Interviewer: What are we looking at, and how does the starting design sit on its target?

Designer: The target is middle component 6 of an ABC-three component system from Mycoplasmopsis primatum, and the binder is a nanobody, a single antibody domain that usually reaches its target through three loops, CDR1 to CDR3. Every structure and every outcome we discuss is a model's prediction, not a laboratory result. Residues are numbered sequentially along each chain.
Target sequence: MILPNKYIYLTESYYGLGALILQIIGKKKMTIDVIWEKFKEKYTPDNIYSFPNLQKILCTLIFLFTIKILNVNDKGEIYNENLEFNNL
Starting binder sequence: QVKLEESGGGLVQAGRSLRLSCAASEHLSNLFAMGWFRQAPGKERESVAVIEIKKDSTSYADSVKGRFTISRDNAKKTLYLQMNSLKPEDTAVYYCAALSRRSPGEPSWGQGTQVTVSS

The predicted pose of the binder on its target:
Amino acid sequence: MILPNKYIYLTESYYGLGALILQIIGKKKMTIDVIWEKFKEKYTPDNIYSFPNLQKILCTLIFLFTIKILNVNDKGEIYNENLEFNNL
Amino acid sequence: QVKLEESGGGLVQAGRSLRLSCAASEHLSNLFAMGWFRQAPGKERESVAVIEIKKDSTSYADSVKGRFTISRDNAKKTLYLQMNSLKPEDTAVYYCAALSRRSPGEPSWGQGTQVTVSS
């Protein structure tokens, strides 16, 4: 039996959690503290099957910055760079 | 970018303990989160422990829960990883990472410190 490798699990986790984080941000600009607080307000252990721990959330943010979906402005506000180009 | 320098790695027998240190170039209050990651030969880098600086809340990989403890000393601008009951599977290069509040676009990484656990 071929076991799932860690690389595949990590990718699936980052894509799923990434989508939730991007929904929080939308077309807005937010500091990392605001994103985290809004995530905790919208998703609680009671309303999401597998509530992610802090470690997964931070790794997902790092991933989204690494692939250039998220960017940051001079005020330290994070935004979805790709939404600014979706009408090209 | 905050600069990070790890220390405290080495060769240790299974069942023993090590404490890793990560010295930061700025006050930890400027950071949103810090953490320890590790990479074994031929494997991808994985997260080990993370701390949210403002609330002091911690998170651990399942493989290290109960054995490893992340902590910090704000006065020394230092993050720690206490590693107890070490196993050969813990053998890896351990990296310190930090995510800045003011420039969260890219995490800062240290150069790593080797931990080798022998049977």
The starting design has no pose the model trusts, so I can't say which binder residue meets which target residue. It is the first incumbent, and a mutant replaces it only if its predicted binding is better.

Interviewer: Begin with CDR3, the third loop. With P to N at position 104, is predicted binding to the target tightened or loosened?

Designer: Loosened, according to the prediction, so the starting design stays the incumbent. The replacement trades a compact, nonpolar ring for a polar amide. Neither P104 nor N104 is placed reliably against the target, so the contacts can't explain the result.

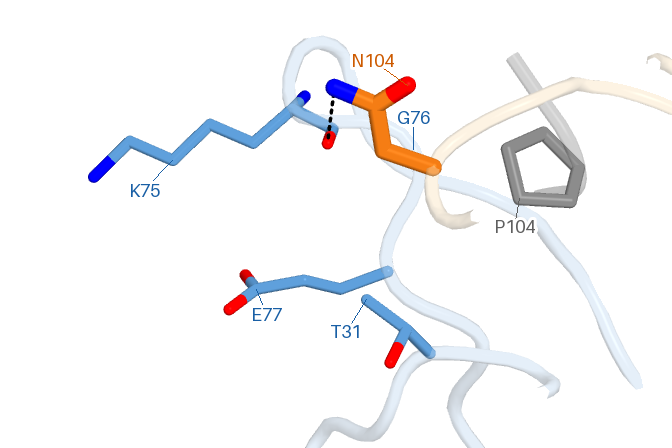
P to N at position 104, with the old binder laid onto the new pose; the old side chain is gray, the new one orange, and target residues T31, K75, G76 and E77 are blue. Here and below, any dashes link polar atoms that lie close in one sampled model; the discussion ignores those that don't recur across predictions.

Interviewer: Now CDR2, the second loop. Is the E to L variant at position 52 predicted to strengthen or weaken binding?

Designer: Predicted to weaken it, so the starting design remains the incumbent. The replacement swaps an acid for a greasy side chain. Again, the model doesn't settle either residue at the interface, and the cause stays open.

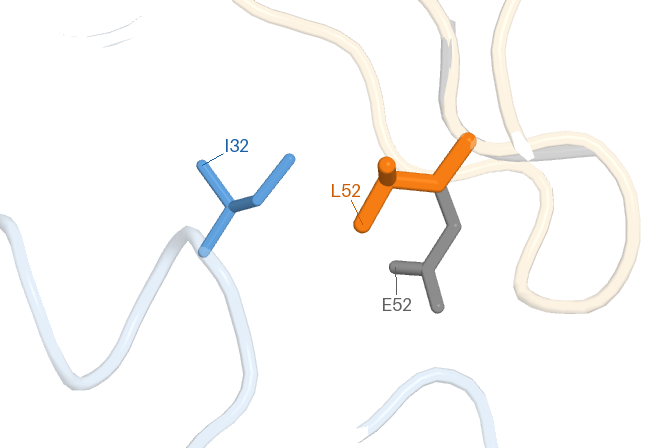
E to L at position 52, with the old binder laid onto the new pose and target residue I32 drawn.

Interviewer: The next mutant combines E to T at position 52 with L to I at position 99, in CDR3. Is it a better binder than the incumbent?

Designer: Yes, it's the better binder by prediction, and it becomes the incumbent. The model now gives a usable pose. The binder's T52 lies against the target's D33 and hydrogen-bonds to it, while I99 sits against L58 and I62, two greasy residues on the target. A likely reason is that threonine can hydrogen-bond to an acid, where glutamate would bring a second negative charge and leucine could offer no such bond. The two replacements arrived together, though, so neither can claim the gain alone.

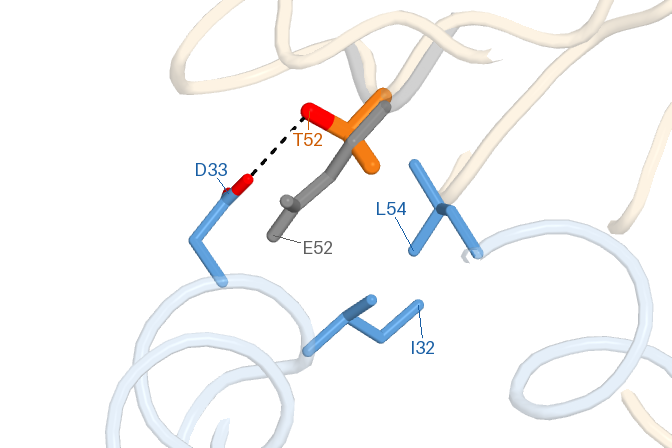
E to T at position 52, with the old binder laid onto the new pose and target residues I32, D33 and L54 drawn.

Interviewer: Next, K to N at position 54 in CDR2, together with P to I at position 104. Is predicted binding tightened or loosened?

Designer: Loosened a great deal, the model predicts, so the incumbent holds. In the incumbent, K54 only grazes the target's D33, while P104 rests against F65. In the mutant, neither new residue has a reliable position. The pair can't be separated here, so I wouldn't blame one replacement over the other.

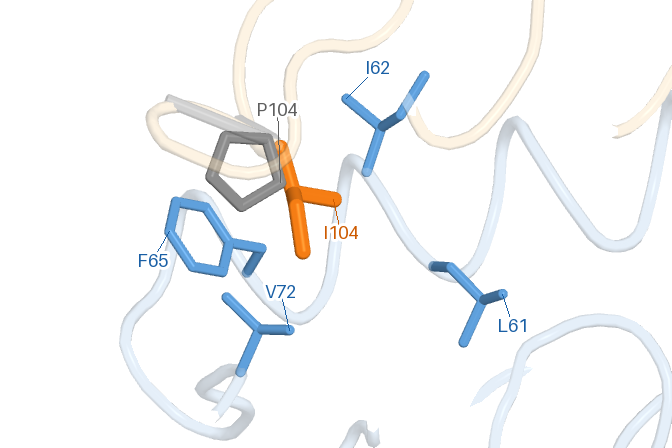
P to I at position 104, with target residues L61, I62, F65 and V72 drawn.

Interviewer: On to CDR1, the first loop. Is F to L at position 32 predicted to strengthen or weaken binding?

Designer: Predicted to strengthen it, and by a large margin, so this mutant is the new incumbent. F32 touches I32, F65, V72 and G76 on the target, whereas L32 keeps only V72 and G76. Fewer contacts at this position, then, go with better predicted binding. Elsewhere, the binder's S47 gains a hydrogen bond to Q55, and its T52 now also reaches I32. My inference is that the smaller leucine lets the neighbouring parts of the binder settle better.

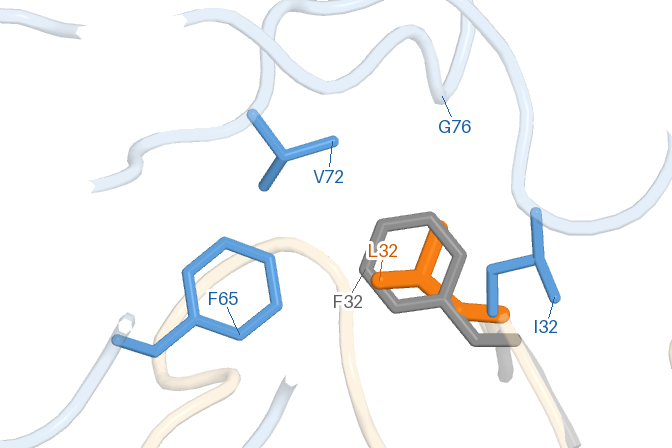
F to L at position 32, with target residues I32, F65, V72 and G76 drawn.

Interviewer: What if F returns? The mutant has L to F at position 32 and P to L at position 104. Is it a better binder than the incumbent?

Designer: No, it's predicted to be a much poorer one, and the incumbent stays. L32 had rested against V72 and G76, and P104 against F65; the model places neither replacement with confidence. The result agrees with the preference for leucine at position 32, but the change at position 104 may share the blame.

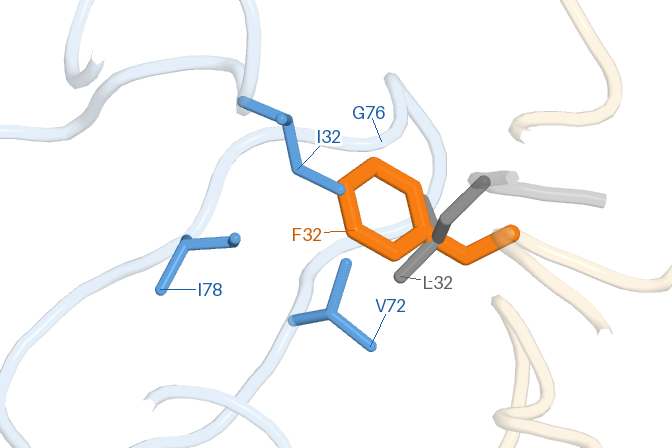
L to F at position 32, with target residues I32, V72, G76 and I78 drawn.

Interviewer: Back to CDR2, with T to V at position 52 on its own. Is predicted binding tightened or loosened?

Designer: Loosened, by prediction, and the incumbent is kept. This one is instructive because the two side chains are so similar in size. V52 still touches the target's I32 and D33, and even adds L54, but the hydrogen bond to D33 is gone. Valine's side chain can't form one, which probably explains the loss: next to an acid, extra greasy contact doesn't seem to make up for it.

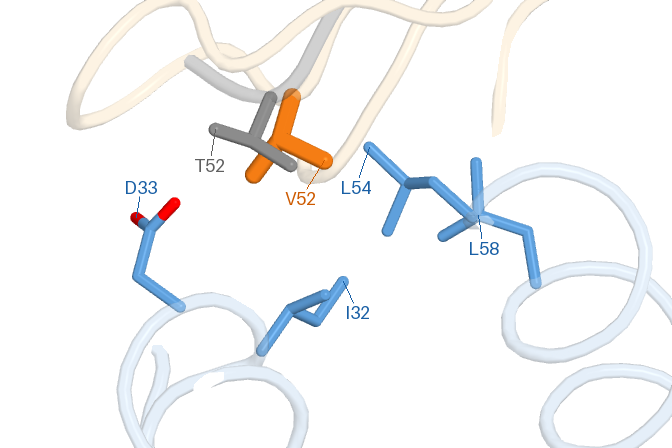
T to V at position 52, with target residues I32, D33, L54 and L58 drawn.

Interviewer: And P to I at position 104, this time alone?

Designer: Predicted to weaken binding, and badly; the incumbent is unchanged. I104 still leans on F65, just as P104 does, but the binder's L32 loses its contact with V72. Isoleucine is bulkier than proline, so it may disturb the fit around it. Greasiness alone evidently isn't enough at this position.

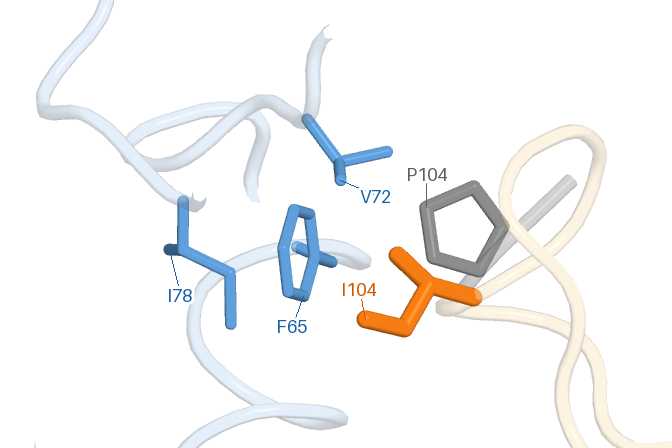
P to I at position 104, with target residues F65, V72 and I78 drawn.

Interviewer: Then K to N at position 55 in CDR2, along with P to L at position 104. Better than the incumbent or not?

Designer: No, a far poorer binder in the model's ranking, so the incumbent remains. N55 keeps what K55 had: contact with D33 and a hydrogen bond to it from the binder's own backbone. L104 touches F65 and adds N71 and V72. What disappears is a hydrogen bond from the binder's R101 to the backbone of D74. The contacts near the replacements look as good or better, so they don't account for so large a drop, and the pair can't be untangled.

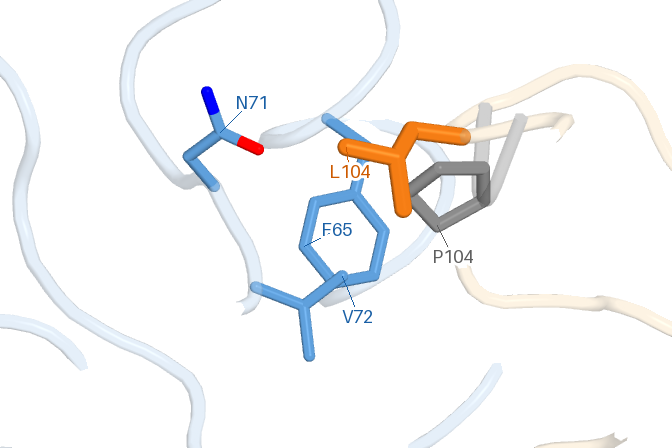
P to L at position 104, with target residues F65, N71 and V72 drawn.

Interviewer: Now T to E at position 52 with P to S at position 104. Is predicted binding tightened or loosened?

Designer: Loosened severely, the prediction says, and the incumbent stands. T52 loses its place beside I32 and D33 along with its hydrogen bond, and the contact at position 104 with F65 is no longer reliably modelled. Glutamate would set a negative charge near the negative D33, a plausible part of the trouble, but serine came with it and the shares can't be divided.

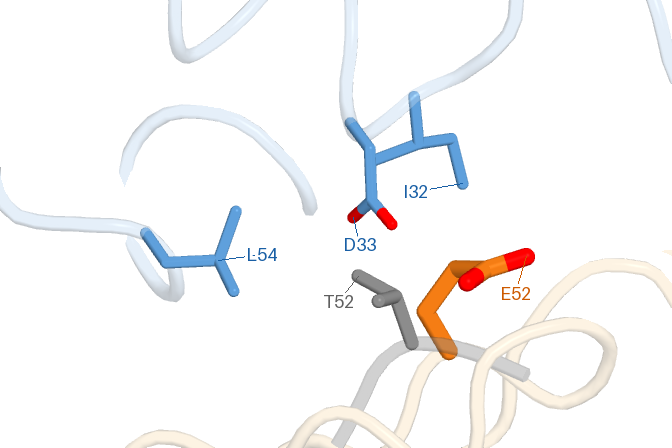
T to E at position 52, with target residues I32, D33 and L54 drawn.

Interviewer: At the far end of CDR2, is S to Q at position 59 predicted to strengthen or weaken binding?

Designer: Neither; predicted binding stays about the same, and the incumbent is kept. S59 touches the target's L54. The longer Q59 also reaches N53 and hydrogen-bonds to the backbone of L54. Those added contacts bring no predicted benefit, and the model doesn't show why.

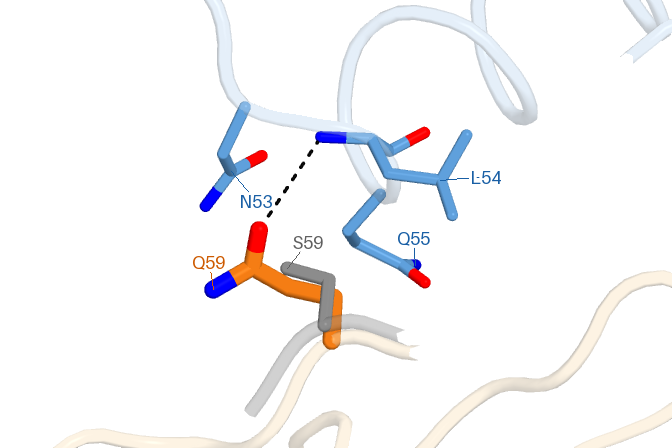
S to Q at position 59, with target residues N53, L54 and Q55 drawn.

Interviewer: P to N at position 104 again, now on the current incumbent. Is it the better binder?

Designer: No, it's predicted to be far poorer, and the incumbent stays. P104's contact with F65 shrinks to a marginal brush against F65 and N71. The backbone hydrogen bond from the neighbouring G105 to T66 is lost as well, although S59 gains one to Q55. A polar amide is probably a poor partner for the aromatic F65.

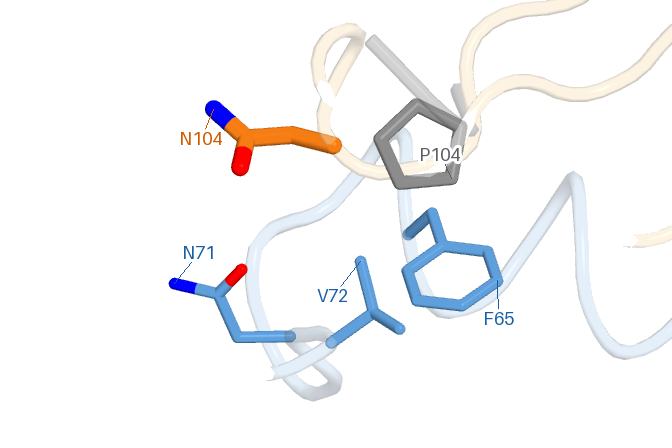
P to N at position 104, with target residues F65, N71 and V72 drawn.

Interviewer: Nearby in CDR3, what does R to N at position 101 do to predicted binding: tighten it or loosen it?

Designer: Seemingly neither, by prediction, so the incumbent keeps its place. R101 hydrogen-bonds to the backbone of D74, while the shorter N101 has only faint contact with V72, N73 and D74. Losing that bond costs little in the model, so it probably matters little to the whole.

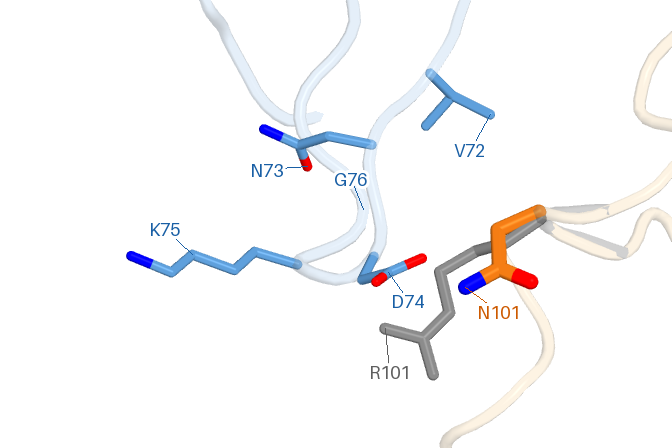
R to N at position 101, with target residues V72, N73, D74, K75 and G76 drawn.

Interviewer: Further along the loop, is P to D at position 107 predicted to strengthen or weaken binding?

Designer: Predicted to weaken it, and the incumbent is retained. Both P107 and D107 touch the target's I62, but the mutant loses the hydrogen bond between the binder's S47 and Q55. A charged side chain against greasy I62 is a likely mismatch.

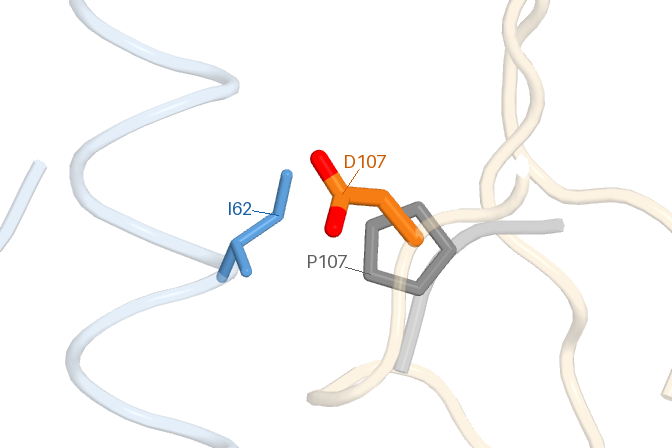
P to D at position 107, with target residue I62 drawn.

Interviewer: The next mutant pairs S to T at position 57 in CDR2 with I to F at position 99. Is it better than the incumbent?

Designer: No, they're predicted to be on par, so the incumbent doesn't change. T57 keeps the hydrogen bond to D33 that S57 makes, and F99 stays against I62 as I99 does. Elsewhere, S59 gains a hydrogen bond to Q55 while K55 loses its backbone bond to D33. Each replacement preserves the character of the original, which may be why the pair is tolerated.

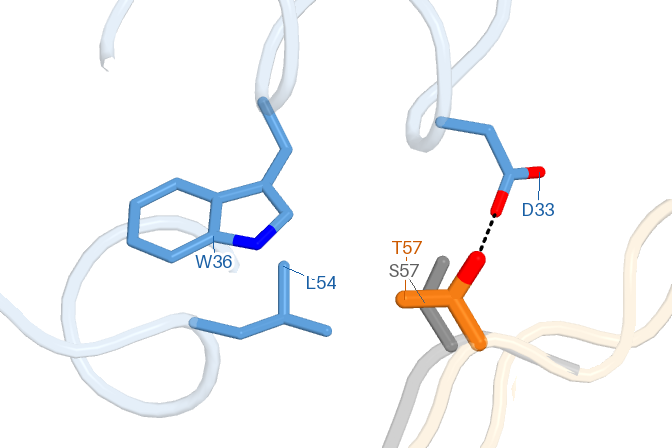
S to T at position 57, with target residues D33, W36 and L54 drawn.

Interviewer: And P to D at position 104 with G to Y at position 105?

Designer: Much looser binding is predicted, and the incumbent survives. P104's contact with F65 and G105's backbone hydrogen bond to T66 both go, with neither new residue confidently placed. An acid beside F65 and a bulky ring in place of glycine are both plausible problems, but they can't be told apart.

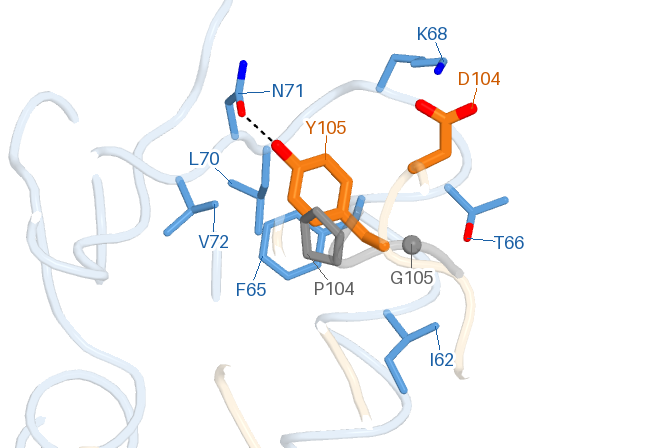
G to Y at position 105 and P to D at position 104, with target residues I62, F65, T66, K68, L70, N71 and V72 drawn.

Interviewer: So which design finishes as the overall best?

Designer: The one that carries T52, I99 and L32, predicted to bind far better than the starting design, with a confident interface.
Final binder sequence: QVKLEESGGGLVQAGRSLRLSCAASEHLSNLLAMGWFRQAPGKERESVAVITIKKDSTSYADSVKGRFTISRDNAKKTLYLQMNSLKPEDTAVYYCAAISRRSPGEPSWGQGTQVTVSS

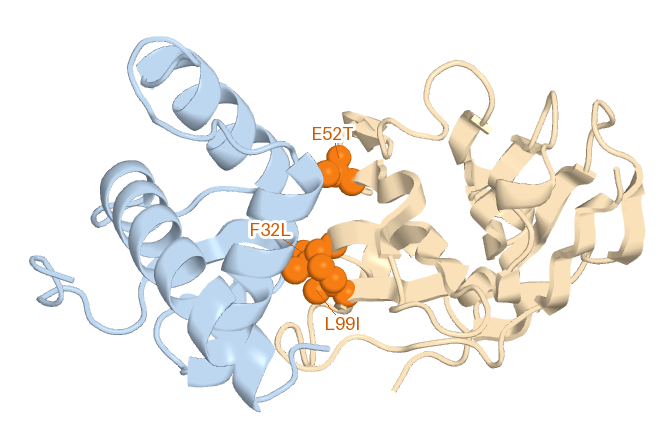
The whole final complex, with the target in pale blue, the binder in pale orange, and the side chains that differ from the start as orange spheres.

Interviewer: What, then, does this target want from a binder?

Designer: The predictions favor a greasy core with a few well-placed polar contacts. At position 32, they prefer leucine to phenylalanine, against V72 and G76. At position 52, they favor threonine, small and able to hydrogen-bond to D33. Valine alone fared worse than threonine, and leucine fared worse than the original glutamate; glutamate itself trailed threonine, though only in comparisons where another residue also changed. S57 and the backbone of K55 also bond to D33.

Position 104, facing F65, favors proline. Isoleucine and asparagine each did far worse there alone on a well-placed binder; leucine, serine and aspartate failed only in company, so their share is less certain. P107 suits I62 better than aspartate does. Isoleucine at position 99 also meets I62, and phenylalanine seems tolerated there, judging from a paired change.

Positions 59 and 101 look forgiving. What the predictions advise against is an acid near D33 or the greasy patch, and a greasy side chain at position 52 that gives up the hydrogen bond. Nor should anyone assume that extra contacts improve the predicted binding: several mutants here gain contacts without ranking any better.